# Side-chain swaps in a nanobody against a Rap1a domain protein

An aspartate sits on one of the target's helices, a negative charge beside a run of leucine, phenylalanine and methionine side chains. It belongs to a Rap1a immunity protein domain-containing protein from Rhodobacterales, and the binder designed against it was a 112-residue nanobody. Every structure and outcome here was computed, and none was measured in a lab.

Target sequence: MRKFTLLAALSLALTAGTADARKTYSGTEAAALRCAAILSVVPTAASKVGLISQKDVSLFHLMSGLILTKYVSGNERQKANAFKTVTQRYSSQEHVRDFQTKAKTCLRQFPI

Starting nanobody: EVQLVESGGGLVQAGGSLRLSCVASGITDDIDFIAWYRQPPGNERDWVATILNKLLFYADSVKGRFTVSRDNAKNTLYLQMNSLEPEDTATYYCWDPFNFIWGQGTLVTVSS

Backbone model:
């Protein structure tokens, strides 16, 4: 009884916490989230293998953060959860392909 | 397809000025994120300056002496270098971190 009550209470607390921090994004805001993700994930990976400098990575991260600030609604917790979800939704290969084909389009669509 | 070609390097006395050009060919969009790097003889490449959309960033060693500007009609990025010092002697490169493309470089020699 107490174990099931604890599990049920923990499940409700986790659901309530994640539901309070959870926000569904669509349309333009979903596109902005995708853009922020590819502009963060791919440069980070490229830096780890020496393809770009730490200065370049920091500027890509600034670009990603500015897109999240200007074009994605919600509080910081909601944006962080959505960003994590979008990052995890795609494979590394999909991230790289999208960066190569879409990264410059992101700046046109979401000027910073 | 995308190519970067630097020009404008040469020999100049300390205190002089040079303007470098970086022509981006094969780009159909405005220049959004291009950087200037330099490689002093026998040393690693060092970051000099970056244009990111409307934002300009400079290394501390060149602030107040170097200015980046852009002419989108010509797909050209400029580096105006004033008050040149012998320590500015290097091969200067432009770098496109979206396409992972370096230019061939242009040599600047500053004599004392």

Numbering runs sequentially along each chain rather than by an antibody scheme. In the starting model, the target's aspartate, D56, was hydrogen-bonded to the nanobody's Y37 and W95. The three binding loops, CDR1 to CDR3, covered a hydrophobic surface that included the target's L59, F60, M63 and L107, with its positive K104 and R108 alongside. Each candidate carried one swap and was compared with the current lead, the best design up to that point.

## D32→K

The nanobody's D32, in CDR1, rested against the target's L107. Taken on its own, D32→K was predicted to disfavor binding, and it was dropped. The lysine only grazed L107, although the binder's L52 picked up the target's L59. A positive charge may have been unwelcome so near the target's K104 and R108.

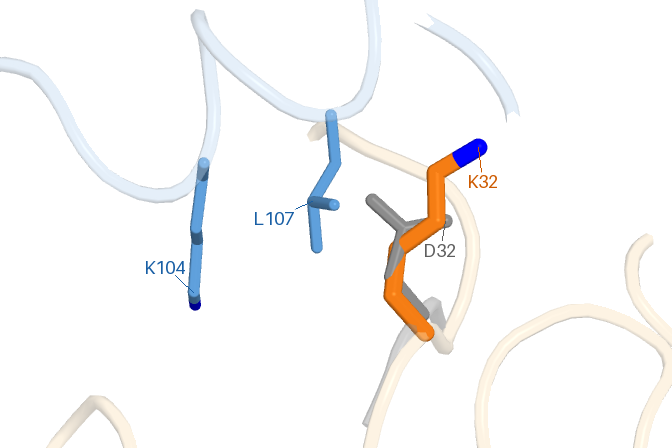
D32→K near the target's K104 and L107, with the old side chain gray, the new one orange and target residues blue. Here and below, any dashes link polar atoms that lie close in one sampled model; the text counts only contacts that most of the models share.

## L55→Y

In CDR2, the binder's L55 only brushed the target's L66. In terms of predicted binding, L55→Y was an improvement, and it became the current lead. The tyrosine hydrogen-bonded to the backbone of I112, the target's last residue. Its length and hydroxyl offered a bond that leucine could not, which apparently outweighed the loss of packing by the binder's D29 and D32 against the target's R108 and L107.

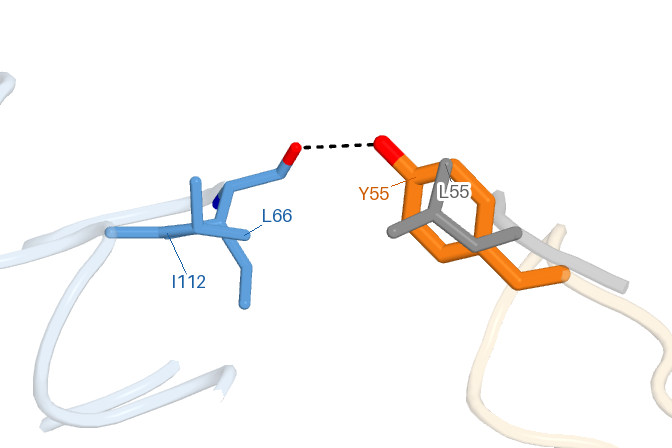
L55→Y with the target's L66 and I112.

## F98→L

The binder's F98, in CDR3, nestled among the target's L39, F60, F99, A103, K104 and L107. When F98→L was examined, modelled binding was greatly diminished, so F98 stayed. Leucine still met F60, K104 and L107 but no longer reached the others. It was hydrophobic, yet probably too small to fill the pocket.

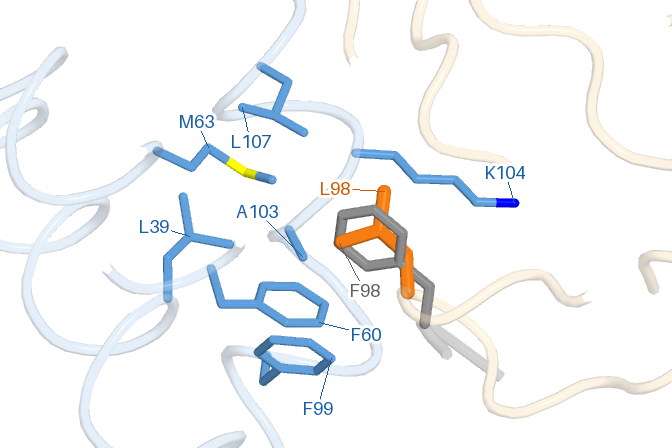
F98→L among the target's L39, F60, M63, F99, A103, K104 and L107.

## F33→Y

The ring of the binder's F33, in CDR1, lay across the target's L59, F60 and M63. The F33→Y variant was predicted to gain affinity, and it joined L55→Y in the current lead. Tyrosine gave up F60 but kept L59 and M63, and it hydrogen-bonded to the target's D56. A ring tipped with a hydroxyl seemed to suit this spot, where an oily surface borders a carboxylate.

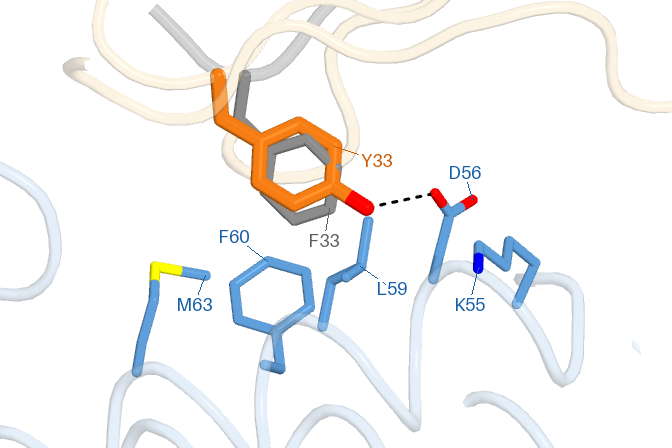
F33→Y with the target's D56, L59, F60 and M63.

## Y33→G

The binder's new Y33 linked the target's D56 with L59 and M63. The model marked Y33→G as probably a much worse binder, and tyrosine was kept. Glycine made no lasting contact, and the binder's T50 and F98 lost the target's L59 and L39, respectively. A new backbone hydrogen bond from the binder's D32 to the target's K104 was apparently poor compensation for an entire side chain.

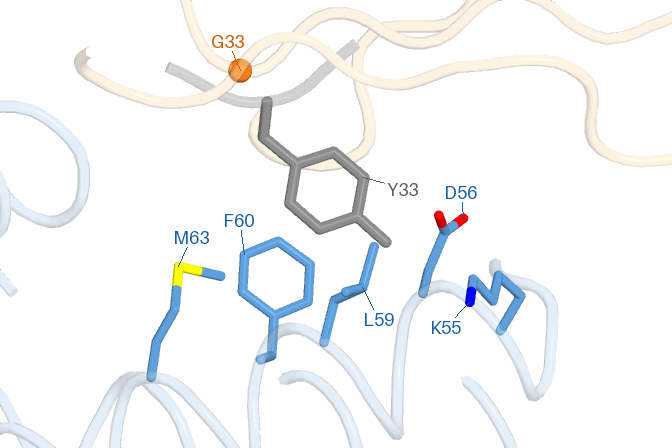
Y33→G with the target's D56, L59, F60 and M63.

## F98→W

In the current lead, the binder's F98 touched the target's L39, F60, M63, F99, A103, K104 and L107. By the computed comparison, F98→W appeared neutral, and it was not adopted. Tryptophan kept most of those neighbors but lost M63 and F99, and the salt bridge from the binder's D96 to K104 disappeared. The pocket seemed to accept a larger aromatic ring without rewarding it.

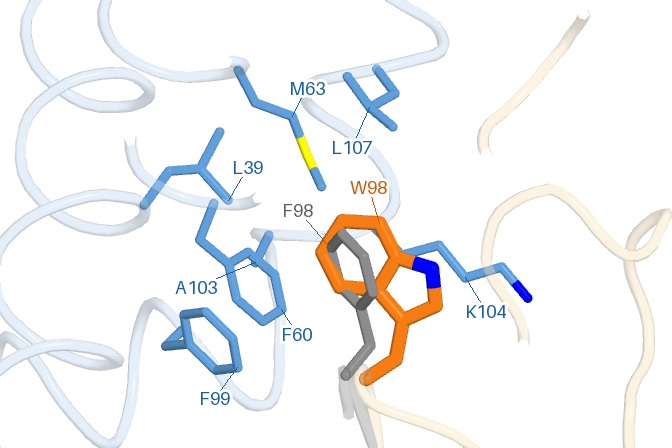
F98→W among the target's L39, F60, M63, F99, A103, K104 and L107.

## F57→Y

The binder's F57, in CDR2, leaned on the target's L59. On its own, F57→Y strongly disfavored binding in the prediction and was discarded. This candidate could not be placed reliably on the target, so no contacts explain the result. Perhaps the hydroxyl crowded the surface or lacked a polar partner. The same swap that had helped at position 33 did not transfer.

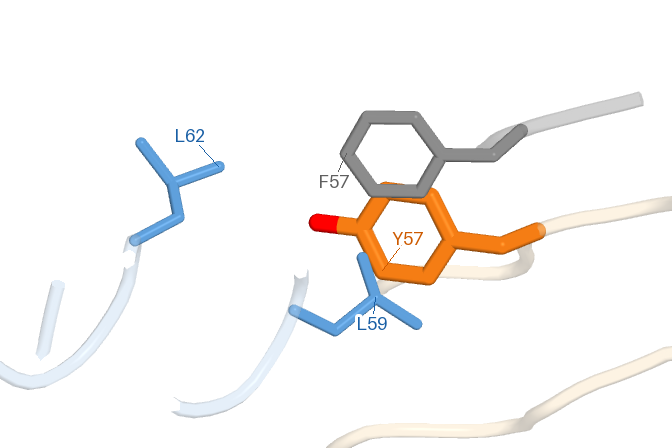
F57→Y beside the target's L59 and L62.

## W95→K

The binder's W95, in CDR3, pressed against the target's I52 and hydrogen-bonded to its D56. For expected binding, W95→K was a large step backward, and the current lead stood. Lysine formed a salt bridge with D56 but left I52. Complementary charge was apparently no substitute for a broad, rigid ring that could pack and donate a hydrogen bond at once.

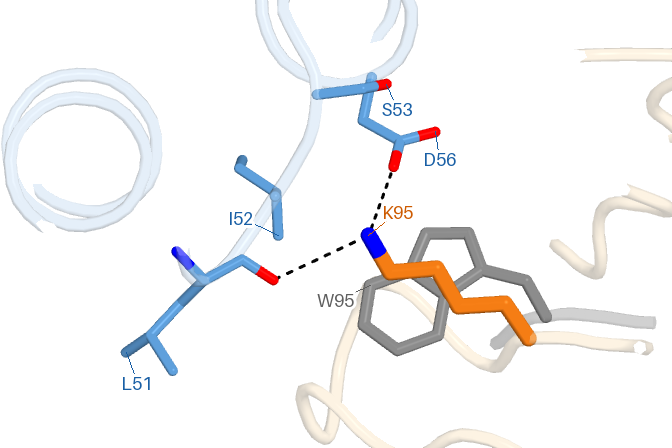
W95→K with the target's L51, I52, S53 and D56.

## N99→Q

The binder's N99, also in CDR3, made glancing contact with the target's K104. With N99→Q, computed binding was diminished, so asparagine remained. Glutamine only skimmed the target's Q100, while the binder's F98 lost the target's L39. The longer side chain may have unsettled its aromatic neighbor, though these small changes do not fully explain the result.

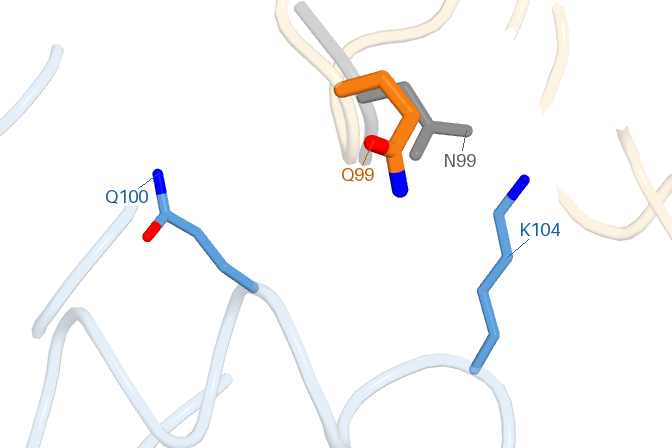
N99→Q near the target's Q100 and K104.

## I27→E

The binder's I27, in CDR1, had no consistent contact with the target. The I27→E variant was expected to keep about the same affinity, and it was left behind. Glutamate found no partner either. The salt bridge between the binder's D29 and the target's R108 vanished, which suggests that this pairing contributed little.

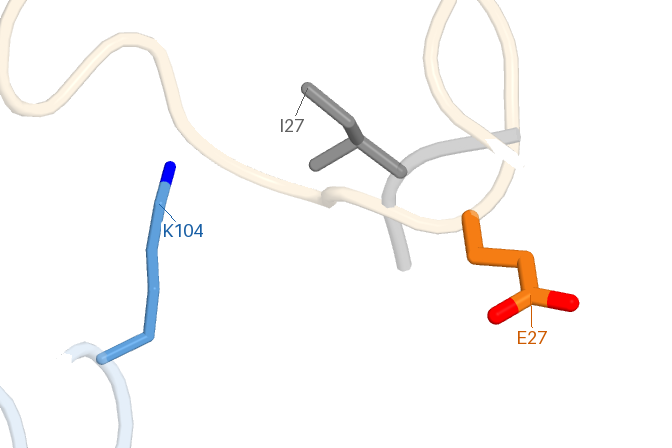
I27→E with the target's K104.

## Y33→S

The binder's Y33 held its hydroxyl to the target's D56 and its ring to L59 and M63. The prediction for Y33→S was a much worse binder, and it was rejected. Serine lost those partners and merely brushed the target's K104 and L107, while the binder's F98 lost the target's L39.

New contacts did appear: the binder's D32 formed a salt bridge with the target's R108, and the binder's N53 lay against L107 and hydrogen-bonded to its backbone. These evidently fell short. A hydroxyl seemed of little use without a ring to carry it to D56.

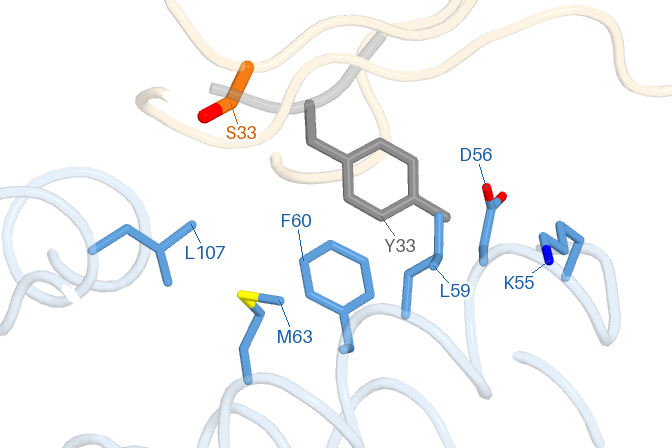
Y33→S with the target's D56, L59, M63 and L107.

## Y33→N

The starting point was again the binder's Y33, in contact with the target's D56, L59 and M63. In the model, Y33→N appeared to compromise binding severely, and it was set aside. Asparagine settled against the target's K104 instead, and the binder's F98 and F100 lost the target's L39 and L51, respectively. The amide could donate hydrogen bonds but was probably too short and polar to replace the ring.

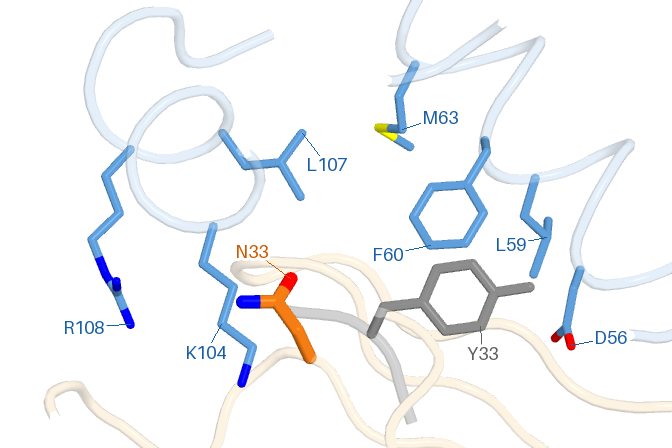
Y33→N with the target's D56, L59, M63 and K104.

## Y33→K

This candidate also replaced the binder's Y33, which spanned the target's D56, L59 and M63. Taken alone, Y33→K was predicted to weaken binding sharply, and tyrosine stayed. No trustworthy bound arrangement emerged, so any reason is tentative. Lysine might in principle have paired with D56, but like glycine, serine and asparagine, it lacked a flat face for the hydrophobic patch.

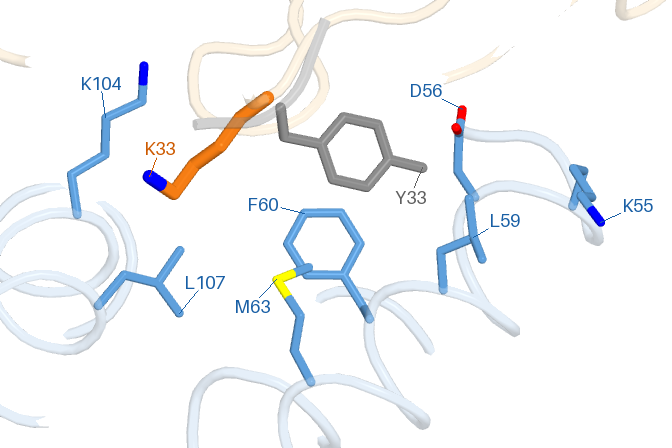
Y33→K laid onto the earlier design's pose, with the target's D56, L59, F60 and M63.

## N53→Q

The binder's N53, in CDR2, just reached the target's I112. In terms of modelled binding, N53→Q was a step forward, and it was added to the current lead. Glutamine hydrogen-bonded to the backbone of the target's L107 and I112 and fitted against L107 and P111. The binder's L52 also gained contact with I112. One extra methylene probably brought the amide within reach of both the helix and the tail beyond it.

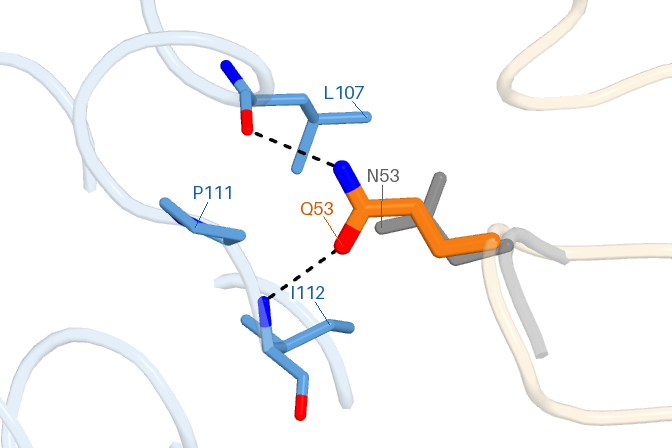
N53→Q with the target's L107, P111 and I112.

## K54→A

Next door, the binder's K54 lightly touched the target's I112. Predicted binding was essentially unaffected by K54→A, which was not carried forward. Alanine had no regular contact with the target. The lysine had presumably added little, even though it sat between two productive residues.

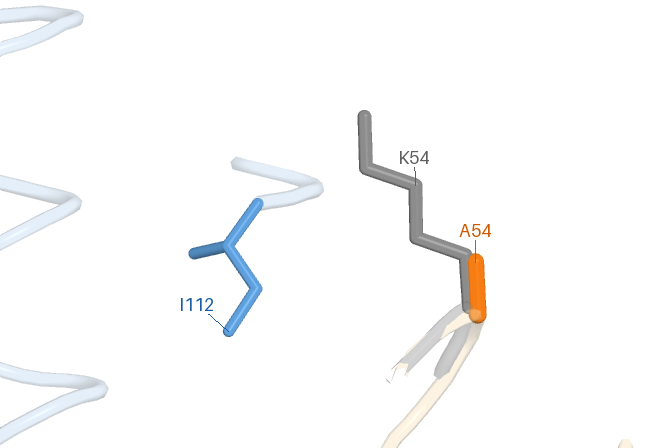
K54→A near the target's I112.

## F98→Q

The binder's F98 was surrounded by the target's L39, F60, M63, A103, K104 and L107. The F98→Q variant was predicted to lose much of its affinity, and it went no further. The model gave no dependable placement from which to read contacts. A polar amide would plausibly suit this oily pocket poorly, and together with leucine and tryptophan, the result pointed to a need for aromatic bulk.

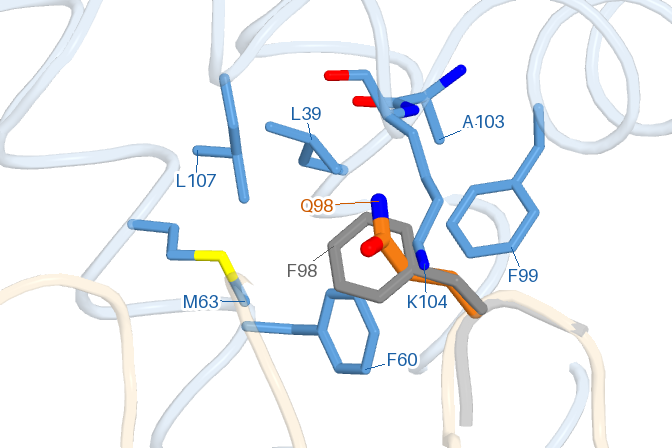
F98→Q laid onto the earlier design's pose, with the target's L39, F60, M63, A103, K104 and L107.

## D96→N

The binder's D96, in CDR3, formed a salt bridge with the target's K104. The computed verdict on D96→N was a far worse binder, so aspartate was retained. Asparagine only grazed K104. The binder's Y33 gained the target's F60, while its Q53 lost packing against the target's L107.

Because asparagine is nearly the same shape as aspartate, the missing charge was the likely cause. However, F98→W had lost this bridge without a net penalty, so the charge may matter beyond that one pairing.

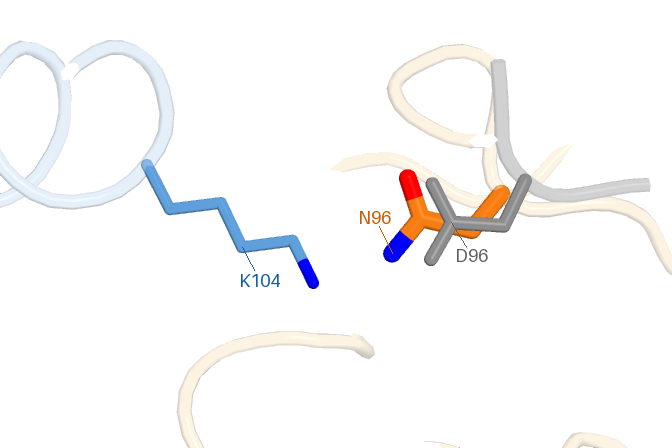
D96→N beside the target's K104.

## D29→E

The binder's D29, in CDR1, lay against the target's R108 and formed a salt bridge with it. According to the model, D29→E appeared neutral, and the current lead was unchanged. Glutamate made the same contacts, probably because the flexible arginine could accommodate either length of acid.

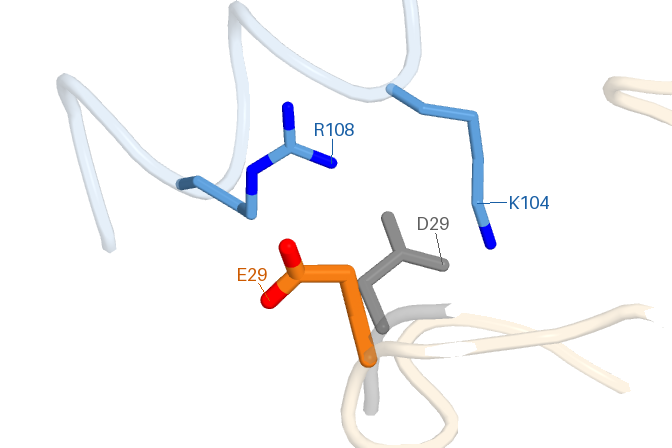
D29→E with the target's K104 and R108.

## The final design

The best design carried F33→Y + N53→Q + L55→Y. It was predicted to bind far better than the starting nanobody, and its interface was modelled with confidence.

Final nanobody: EVQLVESGGGLVQAGGSLRLSCVASGITDDIDYIAWYRQPPGNERDWVATILQKYLFYADSVKGRFTVSRDNAKNTLYLQMNSLEPEDTATYYCWDPFNFIWGQGTLVTVSS

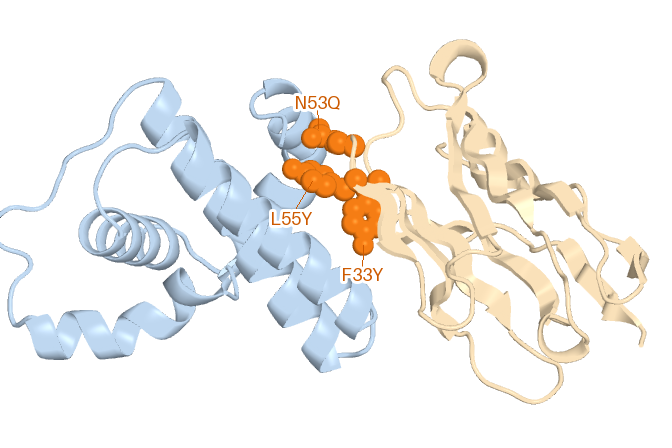
The whole final complex, with the target pale blue, the binder pale orange and the side chains that differ from the start as orange spheres.

## What this target wants from a binder

The predictions favored aromatic side chains on the hydrophobic helices. Binder position 98 needed a large ring, with phenylalanine and tryptophan about equal, and position 57 preferred phenylalanine to tyrosine against the target's L59. Beside the target's D56, they favored rings that also donate a hydrogen bond: the binder's Y33 and W95. The binder's Y37, W47, P97 and F100 also lined the interface but were never varied.

At the target's tail, the predictions favored side chains long enough to hydrogen-bond to its backbone, namely the binder's Q53 and Y55. Facing the target's K104, they favored an acid at binder position 96. Positions 27, 29 and 54 tolerated the swaps tried.

The predictions argued against replacing the binder's interface rings with smaller or charged side chains, even lysine near the target's D56. They also disfavored lysine at binder position 32, glutamine at 99 and removal of the charge at 96. Each favorable swap added a hydrogen bond while leaving the aromatic core in place.